# A Helical Minibinder at a MarR-Type Domain

The most distinctive residue of this site was a target tryptophan that, with a second tryptophan nearby, offered a broad aromatic surface to the tip of a binder helix. The target was an HTH marR-type domain-containing protein from Paenibacillaceae, and the binder was a 67-residue minibinder. Every structure and outcome here reflects how a predictive model saw the interface, and none was measured in a laboratory.

Target sequence: MNRNERLQSYMEKSIQHRKMWEAEWNRLNRMDLSILQTHLLSLLNKQGPLQSKDLVRQMSVTSGGVTMICDKLLSRGLIRRIRSDEQDRRAVYLEITDLGREETKTIDAVWEQVLANSFTTLTDAEIAMLEQIYSKLTANP

Starting binder: DFYDFIMIELKVLLKVAKYLLRQKGDDDDSDDLQSFAKELFDYAEENPDDVDAVYKALDAILKILKS

Folding the sequences together gives this model.
């Protein structure tokens, strides 16, 4: 196979692999949360309260996108809005709730299982090689 | 982080798709296909819940590359 044919094969196999672990994620995801909703929840769990503008910046989505993601999390009681009285009384922060922290533990367990299942055929050396390869691919645009 | 992994993979696949379309395109059609790839990336950023649509479009690009 020439180089371009190998790149086409890589692209095809990557899409197939994505479909396989997405199916596994969907099978295990009883929480009915999108991947992006789980990411927002994880950011709040790690960083504490954040404003919408911080989420826009960190998630690379529009402010309307943040609003859409937050609506379900708010309605499920996984996050809440709070106001800061000390610095800017108009500032509204989003904060994870205790129920939300419990959901992140479940999310992490599901994701850990999906990852373990998705890479069972690879040796530790092969995983280290993938890390090196993706480091190269992400370093130069 | 799961989302970071997905977004890194998606960005790499979009770069590979752009490269392969440039290699295949030897006429004006390559500019249209490069514009299509750019619109896919912009679409993914504006529609964060619709990653499946982006992957469907990448699969369609693969089909074009095989023809």
């Amino acid at each position: 196979m020439n180089r371009n044919e190998r790149l086409q094969s890589y692209m095809e196999k990557s899409i197939q692999h994505r479909k396989m672990w997405e199916a596994e994620w969907n099978r295990l995801n009883r929480m009915d949360l999108s991947i992006l909703q789980t990411h927002l929840l994880s950011l709040l769990n790690k960083q504490g309260p954040l404003q919408s503008k911080d989420l826009v910046r960190q998630m690379s989505v529009t402010s309307g996108g943040v609003t859409m993601i937050c609506d379900k999390l708010l309605s499920r009681g996984l996050i809440r809005r709070i106001r800061s009285d000390e610095q800017d009384r108009r500032a509204v922060y989003l904060e994870i709730t205790d129920l939300g922290r419990e959901e992140t533990k479940t999310i992490d367990a599901v994701w850990e299982q999906v990852l373990a299942n998705s890479f069972t055929t690879l040796t530790d050396a092969e995983i280290a090689m993938l890390e090196q390869i993706y480091s190269k691919l992400t370093a130069n645009p | 982080d799961f989302y970071d992994f997905i977004m890194i993979e998606l960005k790499v696949l979009l770069k590979v798709a752009k490269y392969l379309l440039r290699q295949k395109g030897d006429d004006d059609d390559s500019d249209d296909l490069q514009s299509f790839a750019k619109e896919l990336f912009d679409y993914a950023e504006e529609n964060p819940d619709d990653v499946d649509a982006v992957y469907k479009a990448l699969d369609a690009i693969l089909k074009i590359l095989k023809s």

The tryptophan was W21, and its neighbours included W25, I35 and W111. The binder's first helix began against these residues, passed the target's Y134 and M11, and ended near its N4. A binder loop lay by the target's V61, and the third helix ran alongside R18 and E12. Each step modified the parent, meaning the best design up to that point, and was judged against it. All substitutions were in the binder.

## The two ends of the first helix

Step 1 scored F2P, and the verdict was a predicted gain. The binder's F2 had rested against the target's W21, W25, I35 and W111, and the much smaller proline reached the same residues, although binder L58 lost touch with target M11. Proline suits the first turn of a helix, where its missing amide hydrogen costs little, and its ring stacks well on aromatic faces. Either property may have helped. This design became the parent.

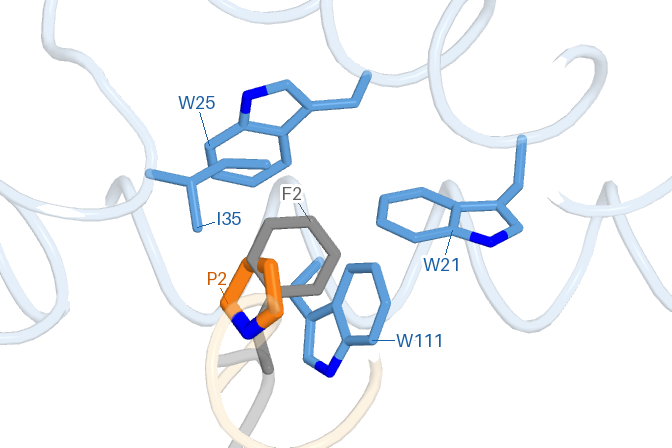
F2P, with the old side chain in gray, the new one in orange, and target residues W21, W25, I35 and W111 in blue. Throughout, dashed lines are the polar contacts of just the one model drawn; the text counts only contacts that most of the models share.

Carrying Q23E/E46A in step 2, the binder improved in predicted binding. At the far end of the first helix, Q23 had only grazed the target's N4, whereas E23 formed a hydrogen bond to it, as did binder Y19. A carboxylate is a good acceptor for an asparagine amide. In the second helix, A46 gave up the glutamate's faint contact with target S60 and V61. The new bonds offered a plausible explanation, but neither substitution was tested alone. Both were carried forward.

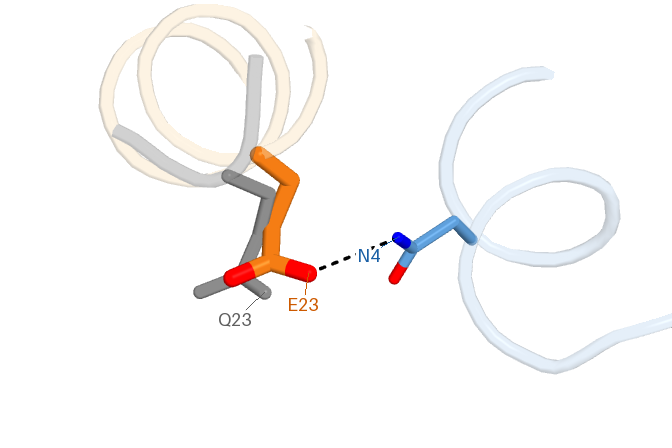
Q23E beside the target's N4.

## The aromatic patch and the loop

Predicted affinity following P2L/F5V/L20F, step 3, turned out far lower. In the parent, P2 and F5 had shared the target's W21 and W111, with F5 also reaching F119, while L20 lay against N4, L7 and Q8. The variant could not be placed on the target with confidence, so there were no new contacts to interpret. Disturbing both ends of the helix at once may have been too much, and the parent stood.

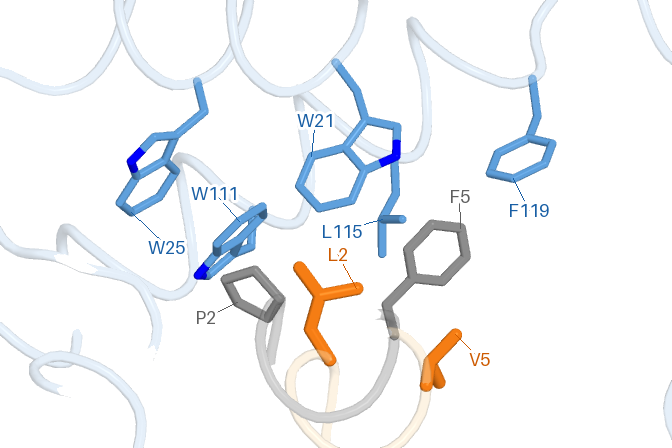
P2L and F5V with target residues W21, W25, W111, L115 and F119.

When P2F/Y3F/Y55F was made in step 4, computed binding went down. The restored F2 met the target's W21 and W111 but missed W25. Binder F3 kept L36 and H39 but lost I35, F55 kept R18 but lost I15, and F5 came away from W111. The decline agreed with the preference for proline in step 1, though the two deleted hydroxyls could not be assessed separately. The set was dropped.

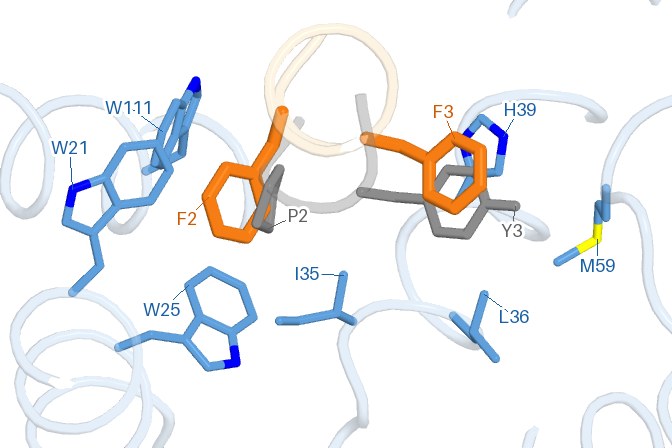
P2F and Y3F among the target's W21, W25, I35, L36, H39 and W111.

Step 5 scored N47A, with a neutral predicted verdict. Neither asparagine nor alanine at this loop position made lasting contact with the target, so little was at stake. The binder's nearby D49 picked up a contact with target V61 to no evident benefit, and N47 was retained.

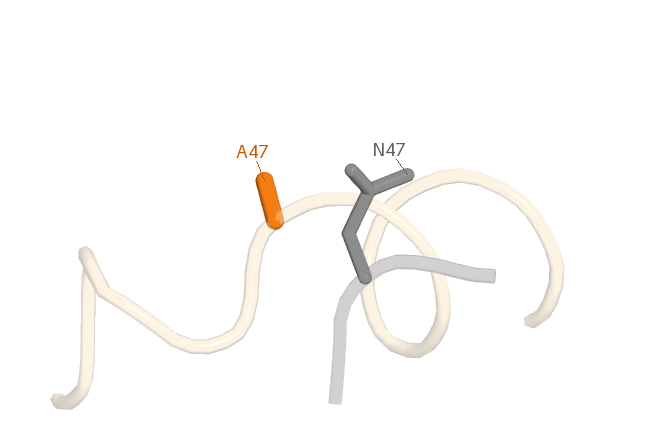
N47A, with no target residue near enough to be shown.

Carrying F5L/I6V/D49E in step 6, the binder was about unchanged in modelled binding. L5 held the target's W21 and W111 but fell short of F119, and V6 kept W21 while adding R18. E49 only brushed L36, S60 and V61, where D49 had leaned on S60. Elsewhere, binder D1 gained a backbone hydrogen bond with W111, and V16 lost target Y10. Somewhat smaller hydrophobic residues thus seemed tolerable at positions 5 and 6, at least in this combination. The parent was kept.

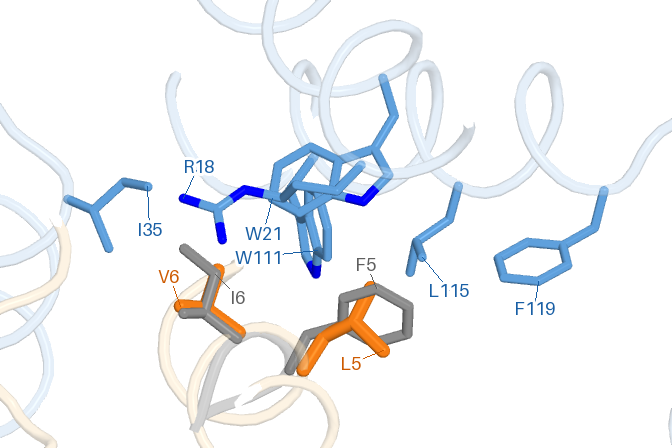
F5L and I6V near the target's R18, W21, W111 and F119.

Expected affinity after D1I/P2Y/I6F, step 7, was far lower. Isoleucine could not reproduce the hydrogen bond from binder D1 to target H39. Y2 left W21 and W25 for W111 and L115, and F6 spread from W21 onto that same pair, while binder F5 lost both W21 and W111. A new contact between binder E9 and target Y134 did not compensate. The added rings may have crowded the patch and displaced the helix tip. None of the three was kept.

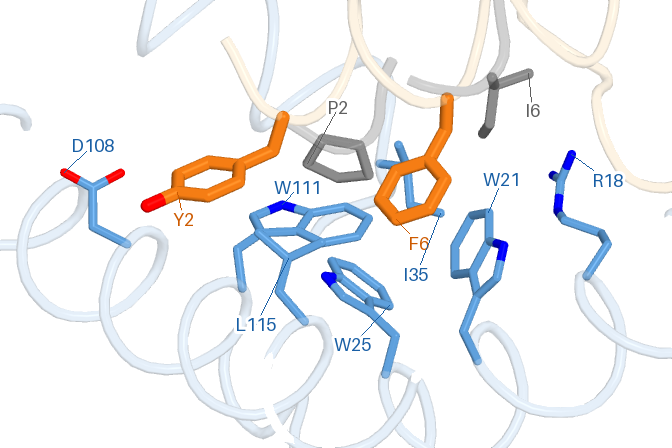
P2Y and I6F with the target's W21, W25, W111 and L115.

## Along the first helix

With L20F made on its own in step 8, predicted binding went down. Phenylalanine touched the same target residues as leucine had, N4, L7 and Q8, but binder V16 lost L7 and binder A17 lost M11. The larger, stiffer side chain probably propped this end of the helix away from the target, costing its neighbours their contacts. Leucine stayed.

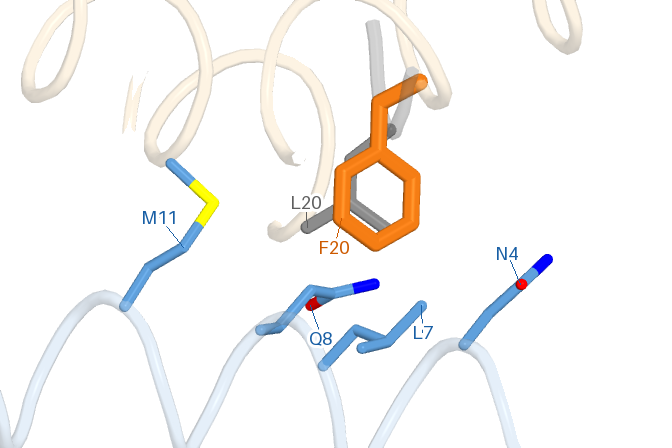
L20F against the target's N4, L7, Q8 and M11.

Step 9 scored D4T/L13F, and the computed verdict was a loss. Binder position 4 was peripheral, making only marginal contact with target H39 as either residue. L13 had sat against Y10, M11 and S14, and F13 traded M11 for I15. Farther along, binder V16 lost Y10 and the hydrogen bond from E23 to N4 disappeared. This resembled the apparent propping in step 8, although a contribution from D4T could not be excluded. The pair was discarded.

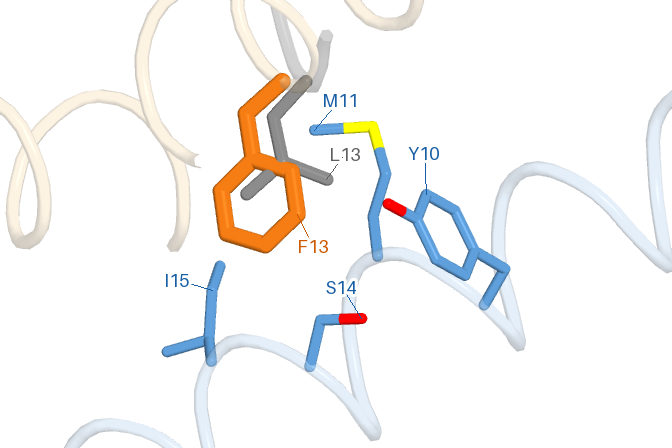
L13F beside target residues Y10, M11, S14 and I15.

## The helix tip

Carrying Y3L in step 10, the binder was greatly impaired in predicted binding. The tyrosine had spanned the target's I35, L36 and H39, whereas leucine reached only H39. The effect spread, as binder P2 lost W21 and W25 and F5 lost W21, with only a new contact between binder I8 and target T138 in return. A broad ring at position 3 seemed to brace the whole tip in a way that leucine, though hydrophobic, could not. Y3 remained.

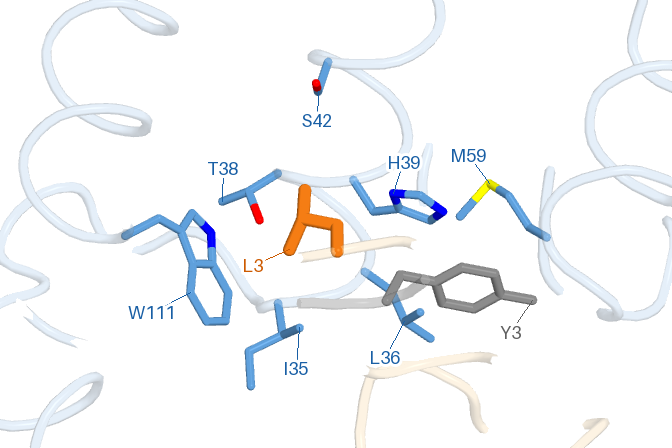
Y3L with the target's I35, L36, H39 and M59.

Modelled affinity following P2L alone, step 11, turned out lower. Leucine lay against the target's W111 and L115 instead of W21, W25 and W111, and binder D1 lost its hydrogen bond to H39. Since phenylalanine had also fared worse here, proline's advantage probably lay in its compact shape and constrained backbone more than in hydrophobicity. The parent kept P2.

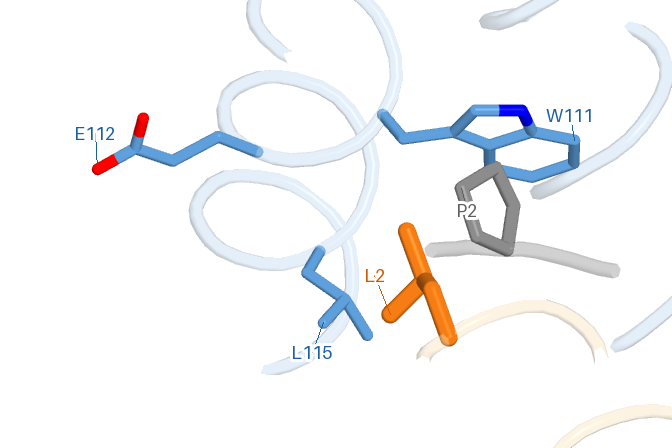
P2L near the target's W111, E112 and L115, with the old binder overlaid on the new pose.

When P2E/F5A/A17V was made in step 12, expected binding fell steeply, and no reliable bound arrangement emerged. The substitutions put a charge where P2 had met the target's tryptophans, removed the F5 ring that had reached W21, W111 and F119, and added a branched side chain where A17 had touched M11. Any could have contributed. As in step 3, the combination replaced P2 and shrank F5, and it was likewise dropped.

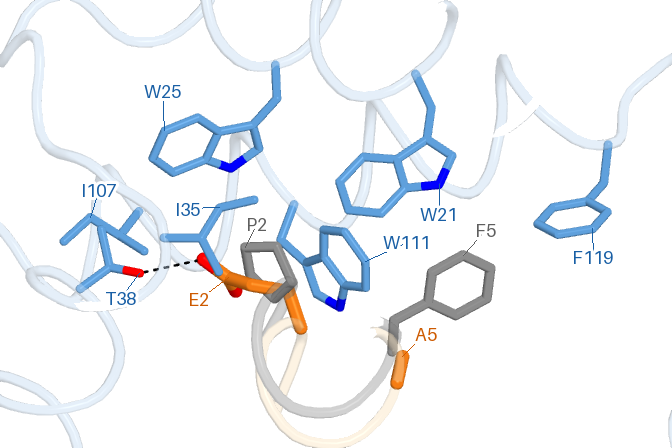
P2E and F5A with target residues W21, W25, W111 and F119.

## The binder's core and the target's loop

Step 13 scored L14F/F41L/D49G, and the verdict was a large predicted gain. Binder positions 14 and 41 had no sustained target contact before or after, so any effect from them was presumably on the binder's own packing. D49 had rested against target S60, and G49 formed a hydrogen bond with it from backbone to backbone. Glycine allows close approach and unusual backbone angles, which may have let the two loops meet.

Binder Y3 also exchanged I35 for M59, contacting that residue and hydrogen bonding to its backbone, and binder E9 gained a hydrogen bond to S14. Credit could not be divided among the three substitutions, which all passed into the new parent.

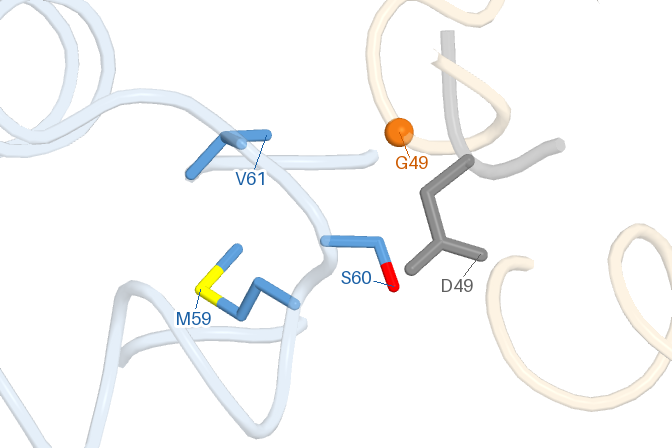
D49G beside the target's M59, S60 and V61.

Carrying Y3F/V16A/D59E in step 14, the binder improved in computed binding. F3 gave up the hydroxyl's bond to the target's M59 backbone, but it kept L36, H39 and M59 and regained I35. A16 held M11 while releasing L7. The longer E59 preserved the salt bridge to target K19 and also lay against I15. Binder L62 gained Q8, and A17 lost M11.

Y3F had belonged to a losing set in step 4, which showed how little a group's result can say about one member. All three substitutions were carried forward.

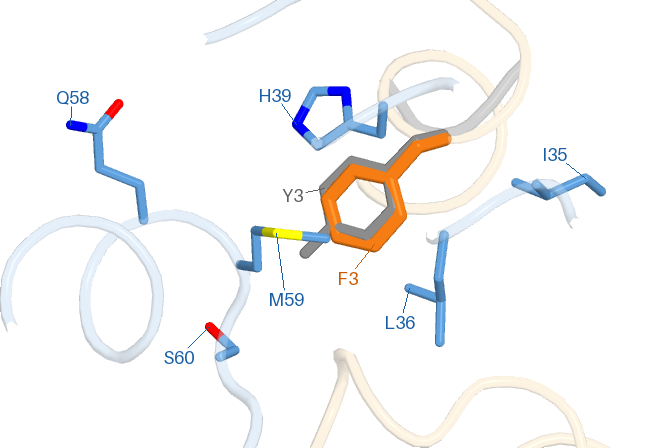
Y3F among the target's I35, L36, H39 and M59.

## The middle of the interface and its edges

Predicted affinity following A16W/E59D, step 15, was far lower. Where alanine had touched the target's M11, tryptophan reached L7, Y10 and L137, and several other binder residues gained contacts. However, binder E9 lost its hydrogen bonds to Y10 and Y134, V12 lost Y10, and D59 no longer paired with K19. The indole may have wedged into the interface and disrupted the polar contacts, although the shortened acid could also have mattered. The parent stood.

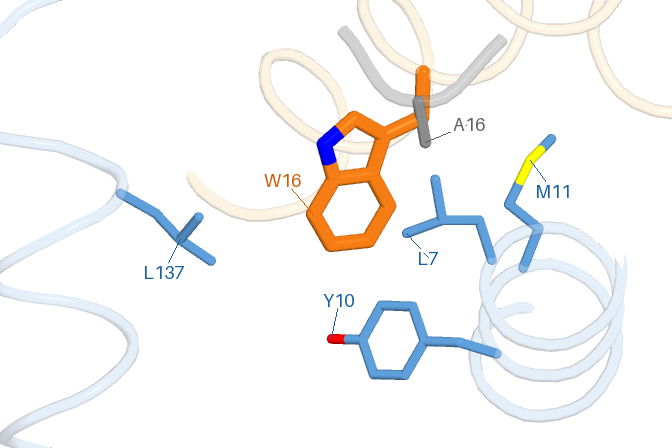
A16W with target residues L7, Y10, M11 and L137.

With E9M made in step 16, modelled binding stayed about where it was. E9 had hydrogen bonded to the target's Y10, S14 and Y134, while methionine kept only a nonpolar contact with Y134. Binder F5 also lost L115, and I8 lost Y134. The contacts did not explain the neutral result, though the cost of stripping water from a carboxylate may have offset the value of its bonds. E9 was retained.

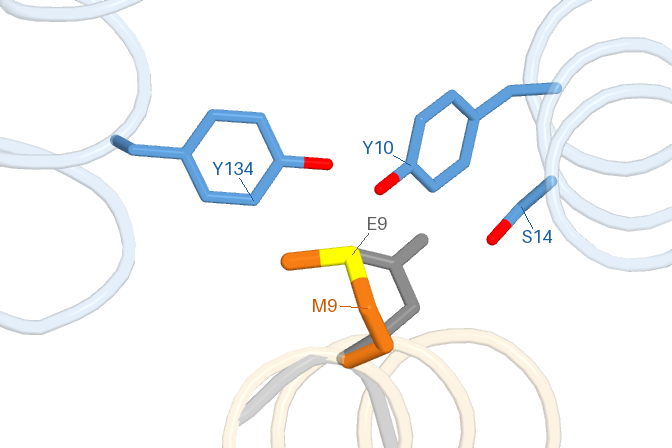
E9M near the target's Y10, S14 and Y134.

Expected binding went down when I6V/A16Q/D50Y was made in step 17, or, put relative to the parent, the variant was impaired. Binder D50 had merely skimmed the target's S60 and V61, whereas Y50 lay against V61, T62 and G65 and hydrogen bonded to the latter two. Q16 added Y10, and binder D52 formed a salt bridge with R18. Against this, V6 lost I35, binder L13 lost S14, and the hydrogen bonds from E9 to Y10 and from K15 to the L137 backbone vanished. Gains at the rim apparently did not repay a looser first helix, and the set was dropped.

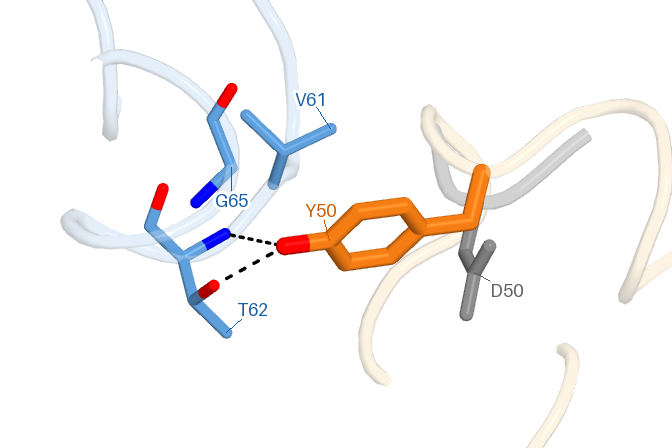
D50Y beside the target's V61, T62 and G65.

Carrying L65I in step 18, the binder was essentially unchanged in predicted binding. Near the end of the third helix, isoleucine made firmer contact with target Q8 than leucine had, but binder L62 lost Q8 and I8 lost Y134. The substitution seemed only to redistribute contacts, and it was not adopted.

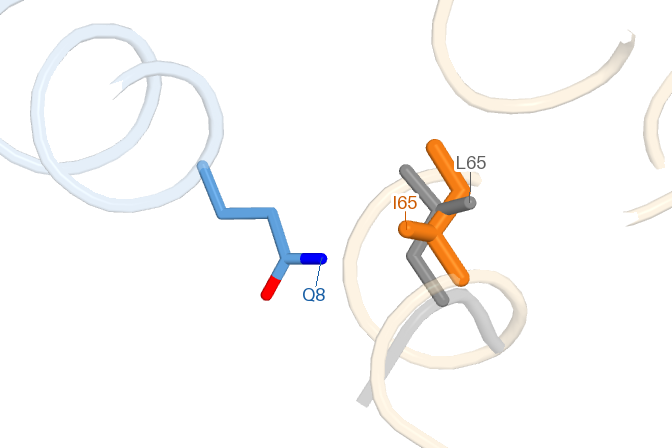
L65I next to the target's Q8.

## The whole interface

The best design was the one from step 14, carrying F2P/Y3F/L14F/V16A/Q23E/F41L/E46A/D49G/D59E. It was predicted to bind far better than the starting binder, with a confidently modelled interface.

Final binder: DPFDFIMIELKVLFKAAKYLLREKGDDDDSDDLQSFAKELLDYAEANPGDVDAVYKALEAILKILKS

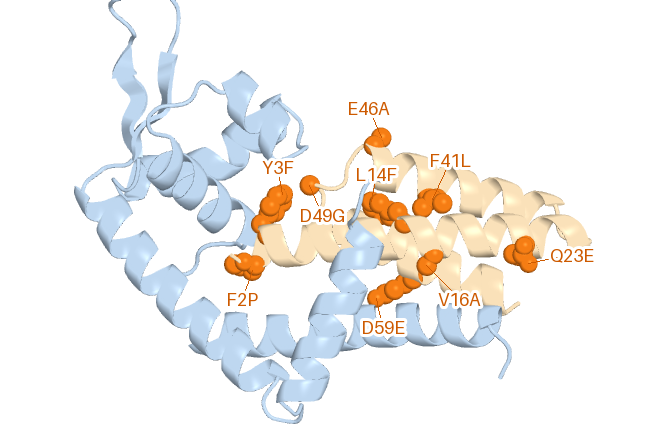
The final complex, with the target in pale blue, the binder in pale orange, and side chains that differ from the start as orange spheres.

The predictions favored an interface anchored at the tip of the binder's first helix. The clearest preferences were proline at position 2, against the target's W21, W25 and W111, and an aromatic ring at position 3, across I35, L36, H39 and M59. Binder F5 and I6 completed this hydrophobic cluster. Along the helix, the favored design used modest side chains, with L13 and A16 at the target's M11 and L20 at its L7. Position 9 accepted either glutamate or methionine.

Around this centre, the predictions favored E23 bonding to the target's N4, G49 meeting the S60 backbone and E59 pairing with K19, along with F14 and L41 away from the interface, though each arrived with other substitutions. They disfavored leucine at binder position 2 or 3 and phenylalanine at 20. On evidence from combinations only, they also argued against cutting F5 down to valine or alanine and against large rings at 6, 13 or 16, where added contacts repeatedly came with the loss of existing ones.